Side chains at the interface of a minibinder and a YCII-related protein

A helical tryptophan, with a glutamate beside it, marks the binding site on this YCII-related domain-containing protein from the Terrabacteria group. Every structure and binding effect described here is computed, and none is measured in a laboratory.

The target sequence is MKYLLMIYASTEEWEALSESEHARMDADYEQLLADCTASGEWLAGDPLAGPPAGRAVRVRDGRTLVTDGPYLELKEHMAGYWLVDCESMDRAVEIAARFPDARHWGVEVRPLLGPGGAADDL

The starting 92-residue minibinder is GEETPEEKYERQKKLYQRQKAIFKRKLEELRAKTPEDDEELARKVDEELRYLNGLEETEEAYEQWFYTFNYLFSAVAKLKVLLAQSLAAHAQ

Co-folded model of the target and the binder:
């Protein structure tokens, strides 16, 4: 079943962390990636550019409306994503809990719909 | 304490330059460990070295330091996985 892991961070809070915590975060992430690659659960994942590089797009009365930055202003922003294929939502939560971002900010886990999605019984 | 714009600029510049040096060393170490016959991995590491060496030293670049080095961190993590696989295949 496929799950989107939305990885949140705060740049200001990240800067306030100690160098030893940065090194621990790096090591935790590297081990998690190695484990999920070896298990075949990791499908894809990339960091994202900052919210100012984004665009919010709407169409109203046939007009395209584009604004710079995120749809909503948030202190914590989505800094990256993983797409995982794992046995259950519980497993996806276990993977998310291993992100160092989860202990400082948060990781949102959302099942994908459709073939191979977790929501066949919705 | 409130940080002045000049203090913020100097802090971001120092962070950026320090991170750039750290990731350059990491990529050079990965390159040195890459088996000579793994040309695909060598190209991937060289691509990241070119990206890093092309990073600008501007106020805008310093303001974007987090995203730049979050990218490099992710890239290095992926390259470390590929290197481990390459070394296992070469029975190093």
């Amino acid at each position: 079943m496929k799950y989107l892991l939305m990885i949140y961070a705060s740049t200001e809070e990240w800067e306030a962390l100690s160098e030893s915590e940065h090194a621990r975060m790096d090591a935790d992430y590297e081990q998690l990636l190695a484990d999920c690659t070896a298990s075949g659960e990791w499908l894809a994942g990339d960091p994202l550019a900052g919210p100012p590089a984004g665009r919010a797009v709407r169409v109203r009365d046939g007009r395209t409306l584009v604004t710079d930055g995120p749809y909503l202003e948030l202190k914590e922003h989505m800094a990256g994503y993983w797409l995982v294929d794992c046995e259950s939502m519980d497993r996806a939560v276990e993977i998310a809990a291993r992100f160092p971002d989860a202990r400082h900010w948060g990781v949102e886990v959302r099942p994908l719909l459709g073939p191979g999605g977790a929501a066949d019984d919705l | 304490g409130e940080e002045t714009p000049e203090e913020k600029y100097e802090r971001q510049k120092k962070l950026y330059q320090r991170q750039k040096a750290i990731f350059k060393r990491k990529l050079e170490e990965l390159r040195a460990k890459t088996p000579e016959d793994d040309e695909e991995l060598a190209r991937k590491v060289d691509e990241e070295l070119r990206y890093l060496n092309g990073l600008e030293e501007t106020e805008e670049a310093y303001e974007q330091w987090f995203y730049t080095f979050n990218y490099l961190f992710s890239a290095v993590a992926k390259l470390k996985v590929l290197l481990a696989q390459s070394l296992a295949a070469h029975a190093q």

That tryptophan is the target's W14. The binder's third helix lies against it and continues past target P47, Y29 and L33, while its first helix faces the target's acidic E15, E19 and D26. All edits are to the binder, and each variant is compared with the incumbent, the best design so far.

Should R to H at position 11 bind worse than the starting design? Yes, it is predicted to bind far worse. Binder R11, on the first helix, forms a salt bridge with target E15. Histidine is shorter and mostly neutral, which may weaken a pairing this particular design relies on, but the variant cannot be placed reliably on the target.

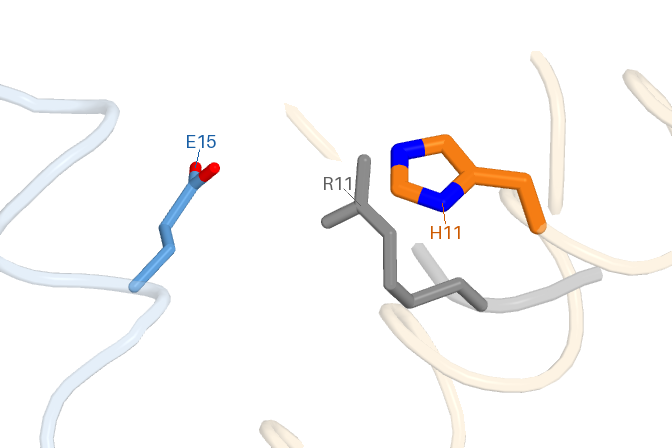
R to H at position 11, with the old side chain gray, the new one orange and target E15 blue. Here and below, any dashes link polar atoms that lie close in one sampled model; only those that persist from model to model count as bonds in the text.

Is Y to M at position 71 likely to gain or lose affinity? It is predicted to lose affinity. Binder Y71, on the third helix, rests against target P47. Aromatic rings stack well on proline, and flexible methionine may be a poor substitute, though its contacts are uncertain.

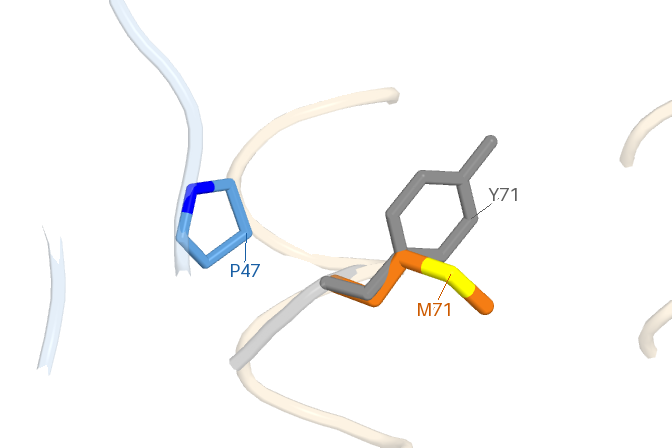
Y to M at position 71, beside target P47.

With S to D at position 74 and K to Q at position 80, would binding suffer? Yes, predicted binding suffers badly. On the third helix, S74 touches target P47 and K80 pairs with target E30. No dependable arrangement emerges for the variant. An added acid near target D46, the loss of lysine's charge, or both could be responsible.

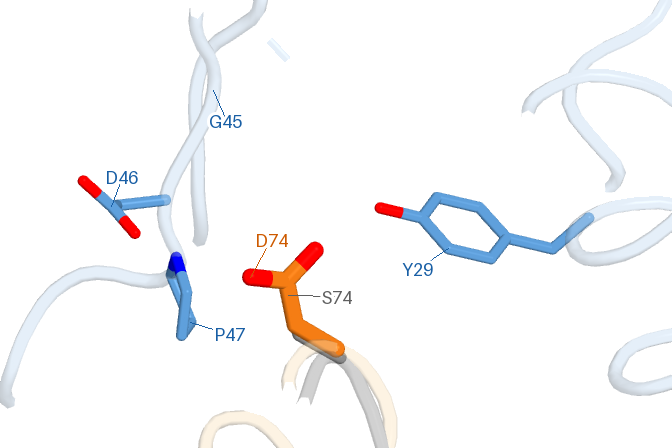
S to D at position 74, overlaid on the incumbent's pose, with target Y29, G45, D46 and P47.

Should R to Y at position 11 bind worse than the incumbent? Yes, far worse in the prediction. Tyrosine cannot reproduce arginine's salt bridge with target E15, which again may matter in the starting design. Where the ring would sit is unresolved.

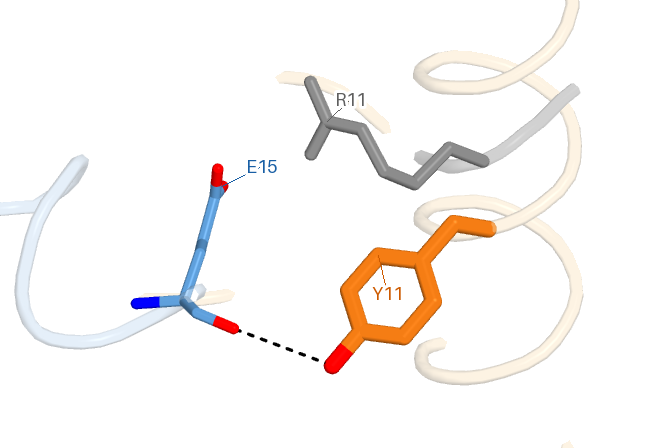
R to Y at position 11, beside target E15.

Does R to Y at position 18 stand to gain or lose affinity? A large loss is expected. Binder R18, on the first helix, forms a salt bridge with target E19. A bulky ring may suit this polar spot poorly, but without a trustworthy model of the complex the cause stays open.

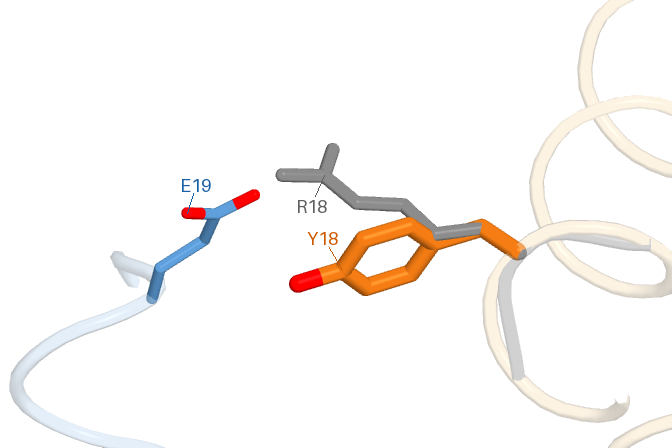
R to Y at position 18, overlaid on the incumbent's pose, with target E19.

Would F to R at position 73 hurt binding? No, predicted binding improves greatly, and this variant becomes the incumbent. Binder F73, on the third helix, lies against target D26 and Y29. Arginine keeps both contacts and adds a salt bridge to target D101, so a positive tip probably suits these acidic surroundings. Elsewhere, binder Q12 gains a hydrogen bond to target E15, and binder F66 and K78 reach target A9 and L33, respectively.

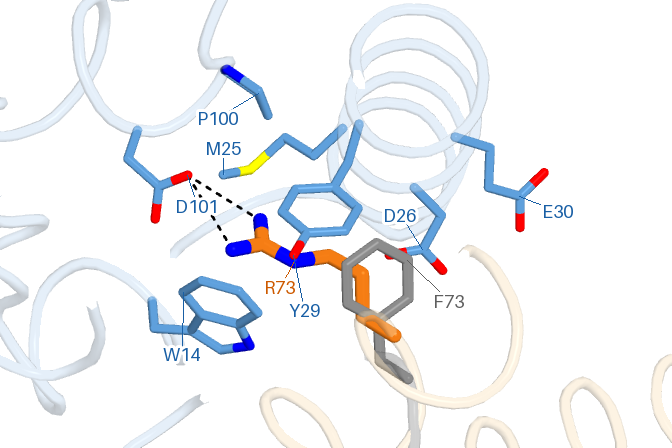
F to R at position 73, among target D26, Y29 and D101.

Should Y to L at position 67 with K to Y at position 78 bind worse? Yes, the pair is modelled as far worse. On the third helix, L67 keeps tyrosine's contact with target G50 but loses A49. Binder Y78 still meets target W42, but gives up lysine's contact with L33, hydrogen bond to the G45 backbone and salt bridge with D46. Neither edit can be blamed alone.

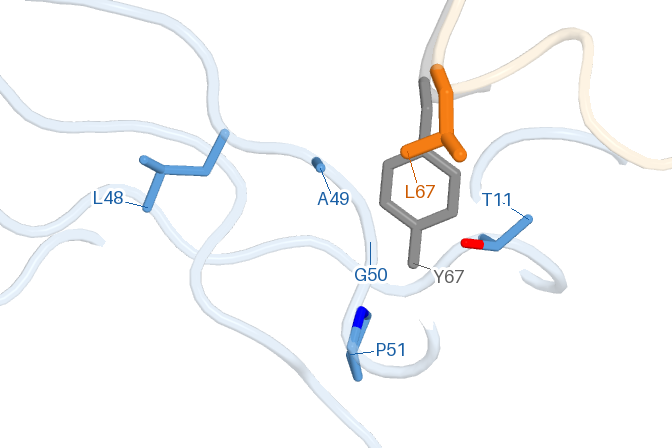
Y to L at position 67, near target A49, G50 and P51.

Is R to S at position 18 likely to gain or lose affinity? Neither, as predicted affinity holds, and the incumbent stays. A hydrogen bond replaces the salt bridge with target E19, and binder I22 also comes against that glutamate. A small polar residue appears sufficient in this design.

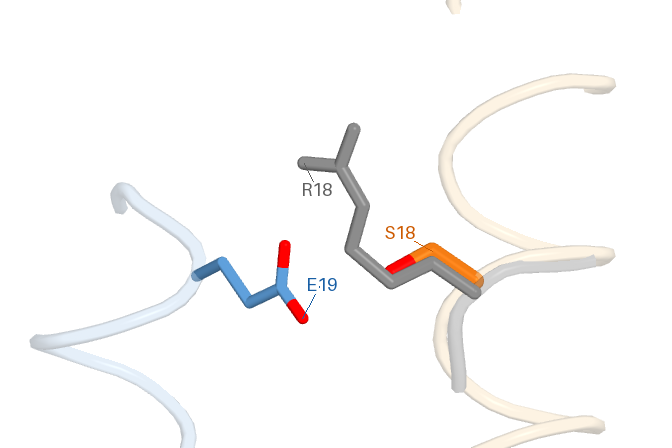
R to S at position 18, beside target E19.

With Q to K at position 12, would binding suffer? No, it is expected to hold steady, and the edit is not kept. This first-helix position trades a hydrogen bond with target E15 for packing and a salt bridge. Binder L15 gains contact with target H22, while binder R73 meets target W14 but loses its bridge to D101. The gains and the loss may cancel.

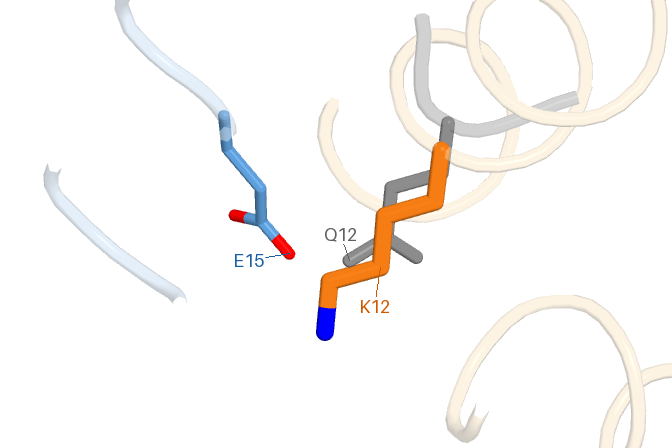
Q to K at position 12, beside target E15.

Should K to R at position 8 with Q to D at position 64 bind worse? No, computed binding is about the same, so the incumbent remains. Neither original residue touches the target consistently. Afterwards, R8 on the first helix only grazes target E15 and D64 on the third stays unengaged, which probably explains the result.

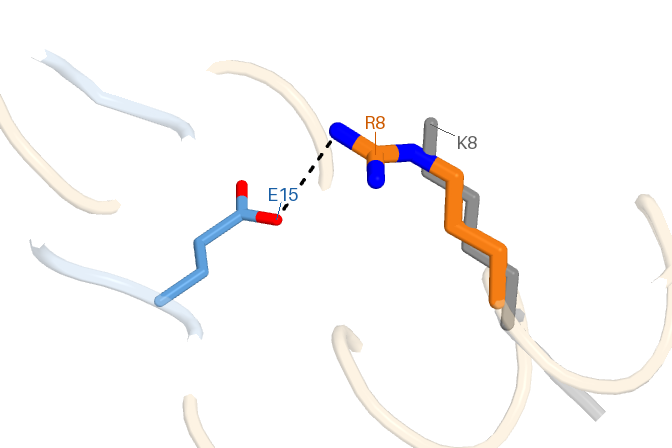
K to R at position 8, near target E15.

Would V to Y at position 81 gain or lose affinity? The prediction is a loss. Binder V81, on the third helix, nestles against target L33, A34 and T37. Tyrosine keeps the last two but loses the leucine, suggesting that a compact hydrophobic side chain fits this patch better.

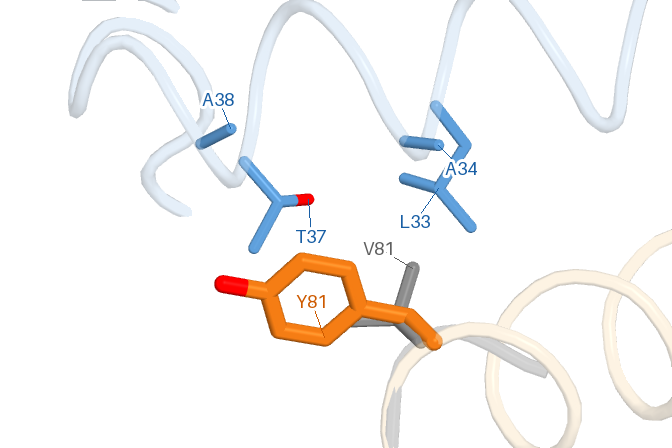
V to Y at position 81, with target L33, A34 and T37.

Would binding suffer from F to W at position 66 and K to R at position 80? Yes, modelled binding weakens. Like phenylalanine, W66 on the third helix touches target A9, T11, W14 and A79. Binder R80 preserves the packing and salt bridge with target E30, and binder Y67 even adds contact with target P51. The contacts do not explain the decline.

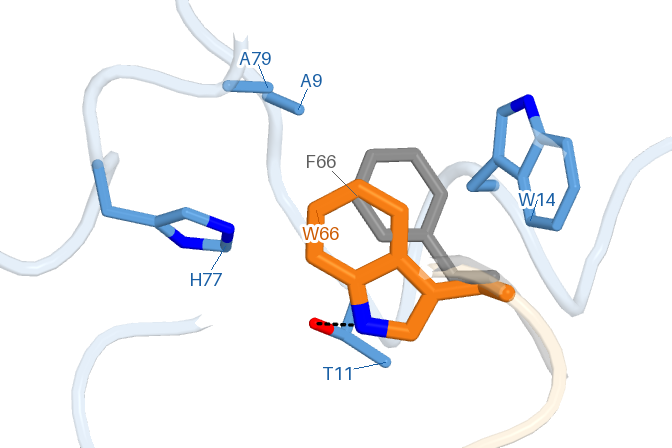
F to W at position 66, among target A9, T11, W14 and A79.

Should F to I at position 66 with R to W at position 73 bind worse? Yes, it is predicted to be far worse. Binder I66 retains target T11 and W14 but loses A9 and A79. Binder W73 keeps target D26 and Y29, adding M25 and a hydrogen bond to D26, but forfeits the D101 salt bridge. Either edit's losses could outweigh those additions.

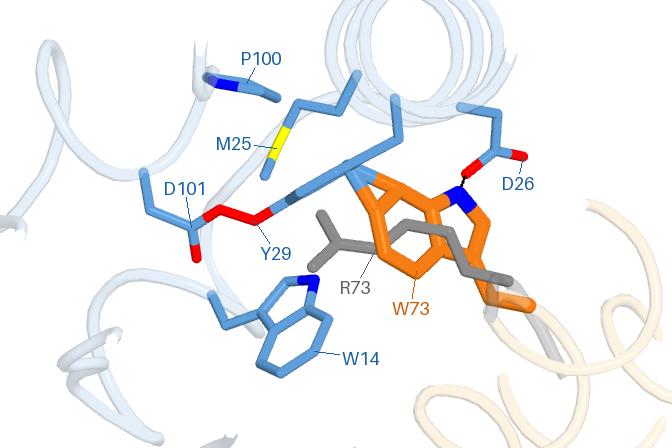
R to W at position 73, among target M25, D26, Y29 and D101.

Is R to H at position 11 likely to gain or lose affinity in the present incumbent? Neither, by the prediction, and R11 is retained. Histidine replaces the salt bridge to target E15 with a hydrogen bond to its backbone. The same edit is very costly in the starting design, so binder R73 may make the interface less dependent on this position.

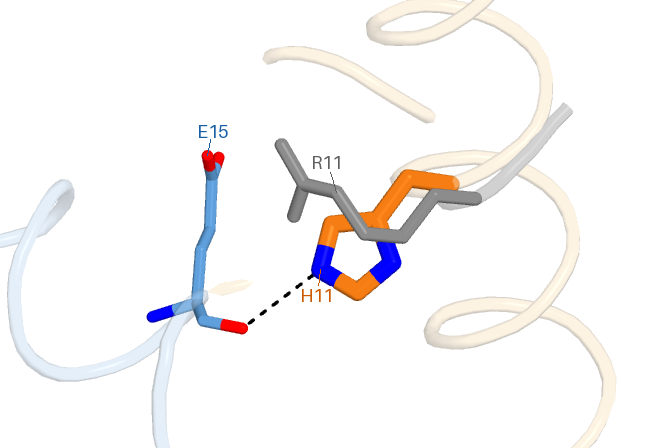
R to H at position 11, beside target E15.

With W to A at position 65 and Y to D at position 67, would binding suffer? No, predicted binding improves, and both third-helix edits enter the incumbent. Binder A65 still touches target W14 but loses tryptophan's packing and hydrogen bond with E15. Binder D67 stays against target A49 and exchanges packing on G50 for a backbone hydrogen bond. Binder L15 gains target W14 and H22, and binder F66 gains target H77, while binder K26 and R73 let go of target D26. Smaller side chains may let their neighbours settle closer, though the two edits' contributions cannot be separated.

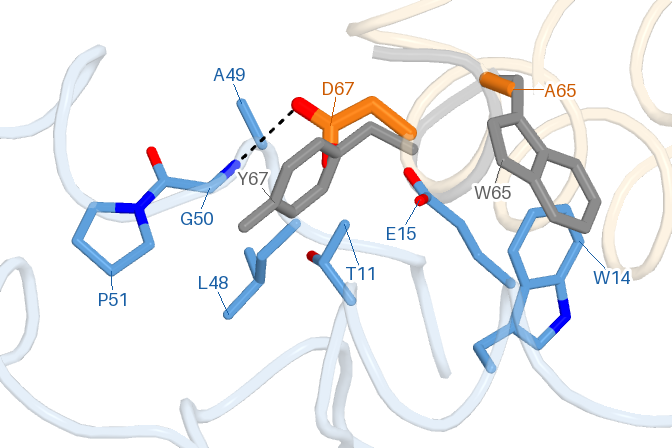
W to A at position 65 and Y to D at position 67, with target W14, E15, A49 and G50.

Should R to K at position 18 with K to A at position 78 bind worse? No, expected binding is about the same, and neither edit is kept. Binder K18 preserves the salt bridge with target E19, though not the packing. Binder A78 only brushes target L33 and loses W42, G45 and D46. Binder K26 regains its salt bridge with target D26, perhaps compensating.

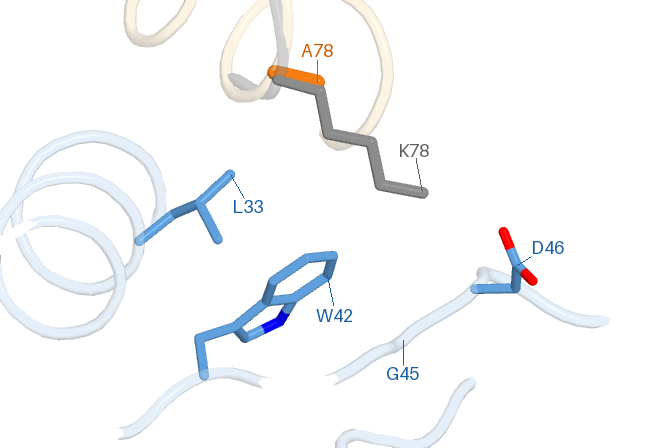
K to A at position 78, with target L33, W42, G45 and D46.

The best design overall carries F to R at position 73, W to A at position 65 and Y to D at position 67. It is predicted to bind far better than the start, with a confidently modelled interface.

Its sequence is GEETPEEKYERQKKLYQRQKAIFKRKLEELRAKTPEDDEELARKVDEELRYLNGLEETEEAYEQAFDTFNYLRSAVAKLKVLLAQSLAAHAQ

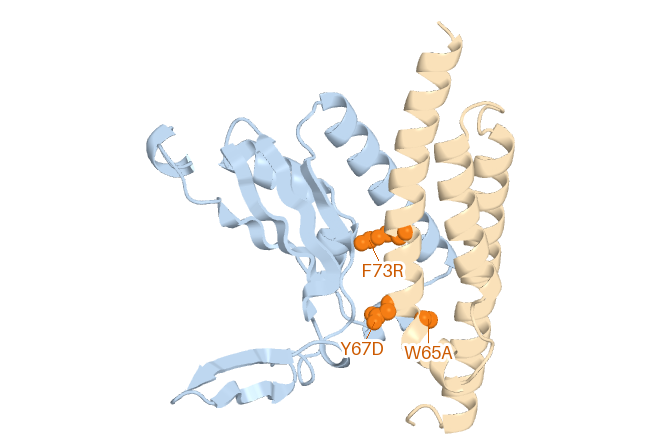
The final complex, with the target pale blue, the binder pale orange and side chains that differ from the start as orange spheres.

What does this target want from a binder? The predictions most clearly favor arginine at binder position 73, lying on target Y29 and reaching D101. Along the same helix they favor tyrosine at 71 against target P47, compact valine at 81 against target L33, and alanine at 65 together with aspartate at 67. Binder F66, S74 and K80 seem worth keeping, although each is replaced only in paired edits.

On the first helix, the predictions favor positive or hydrogen-bonding side chains facing target E15 and E19. With binder R73 present, individual salt bridges at positions 11, 18 and 78 appear dispensable. The predictions disfavor methionine at 71, tyrosine at 81 and, at least in the starting design, tyrosine at 11 or 18. They also count against the binder pairs D74 with Q80, L67 with Y78, W66 with R80, and I66 with W73.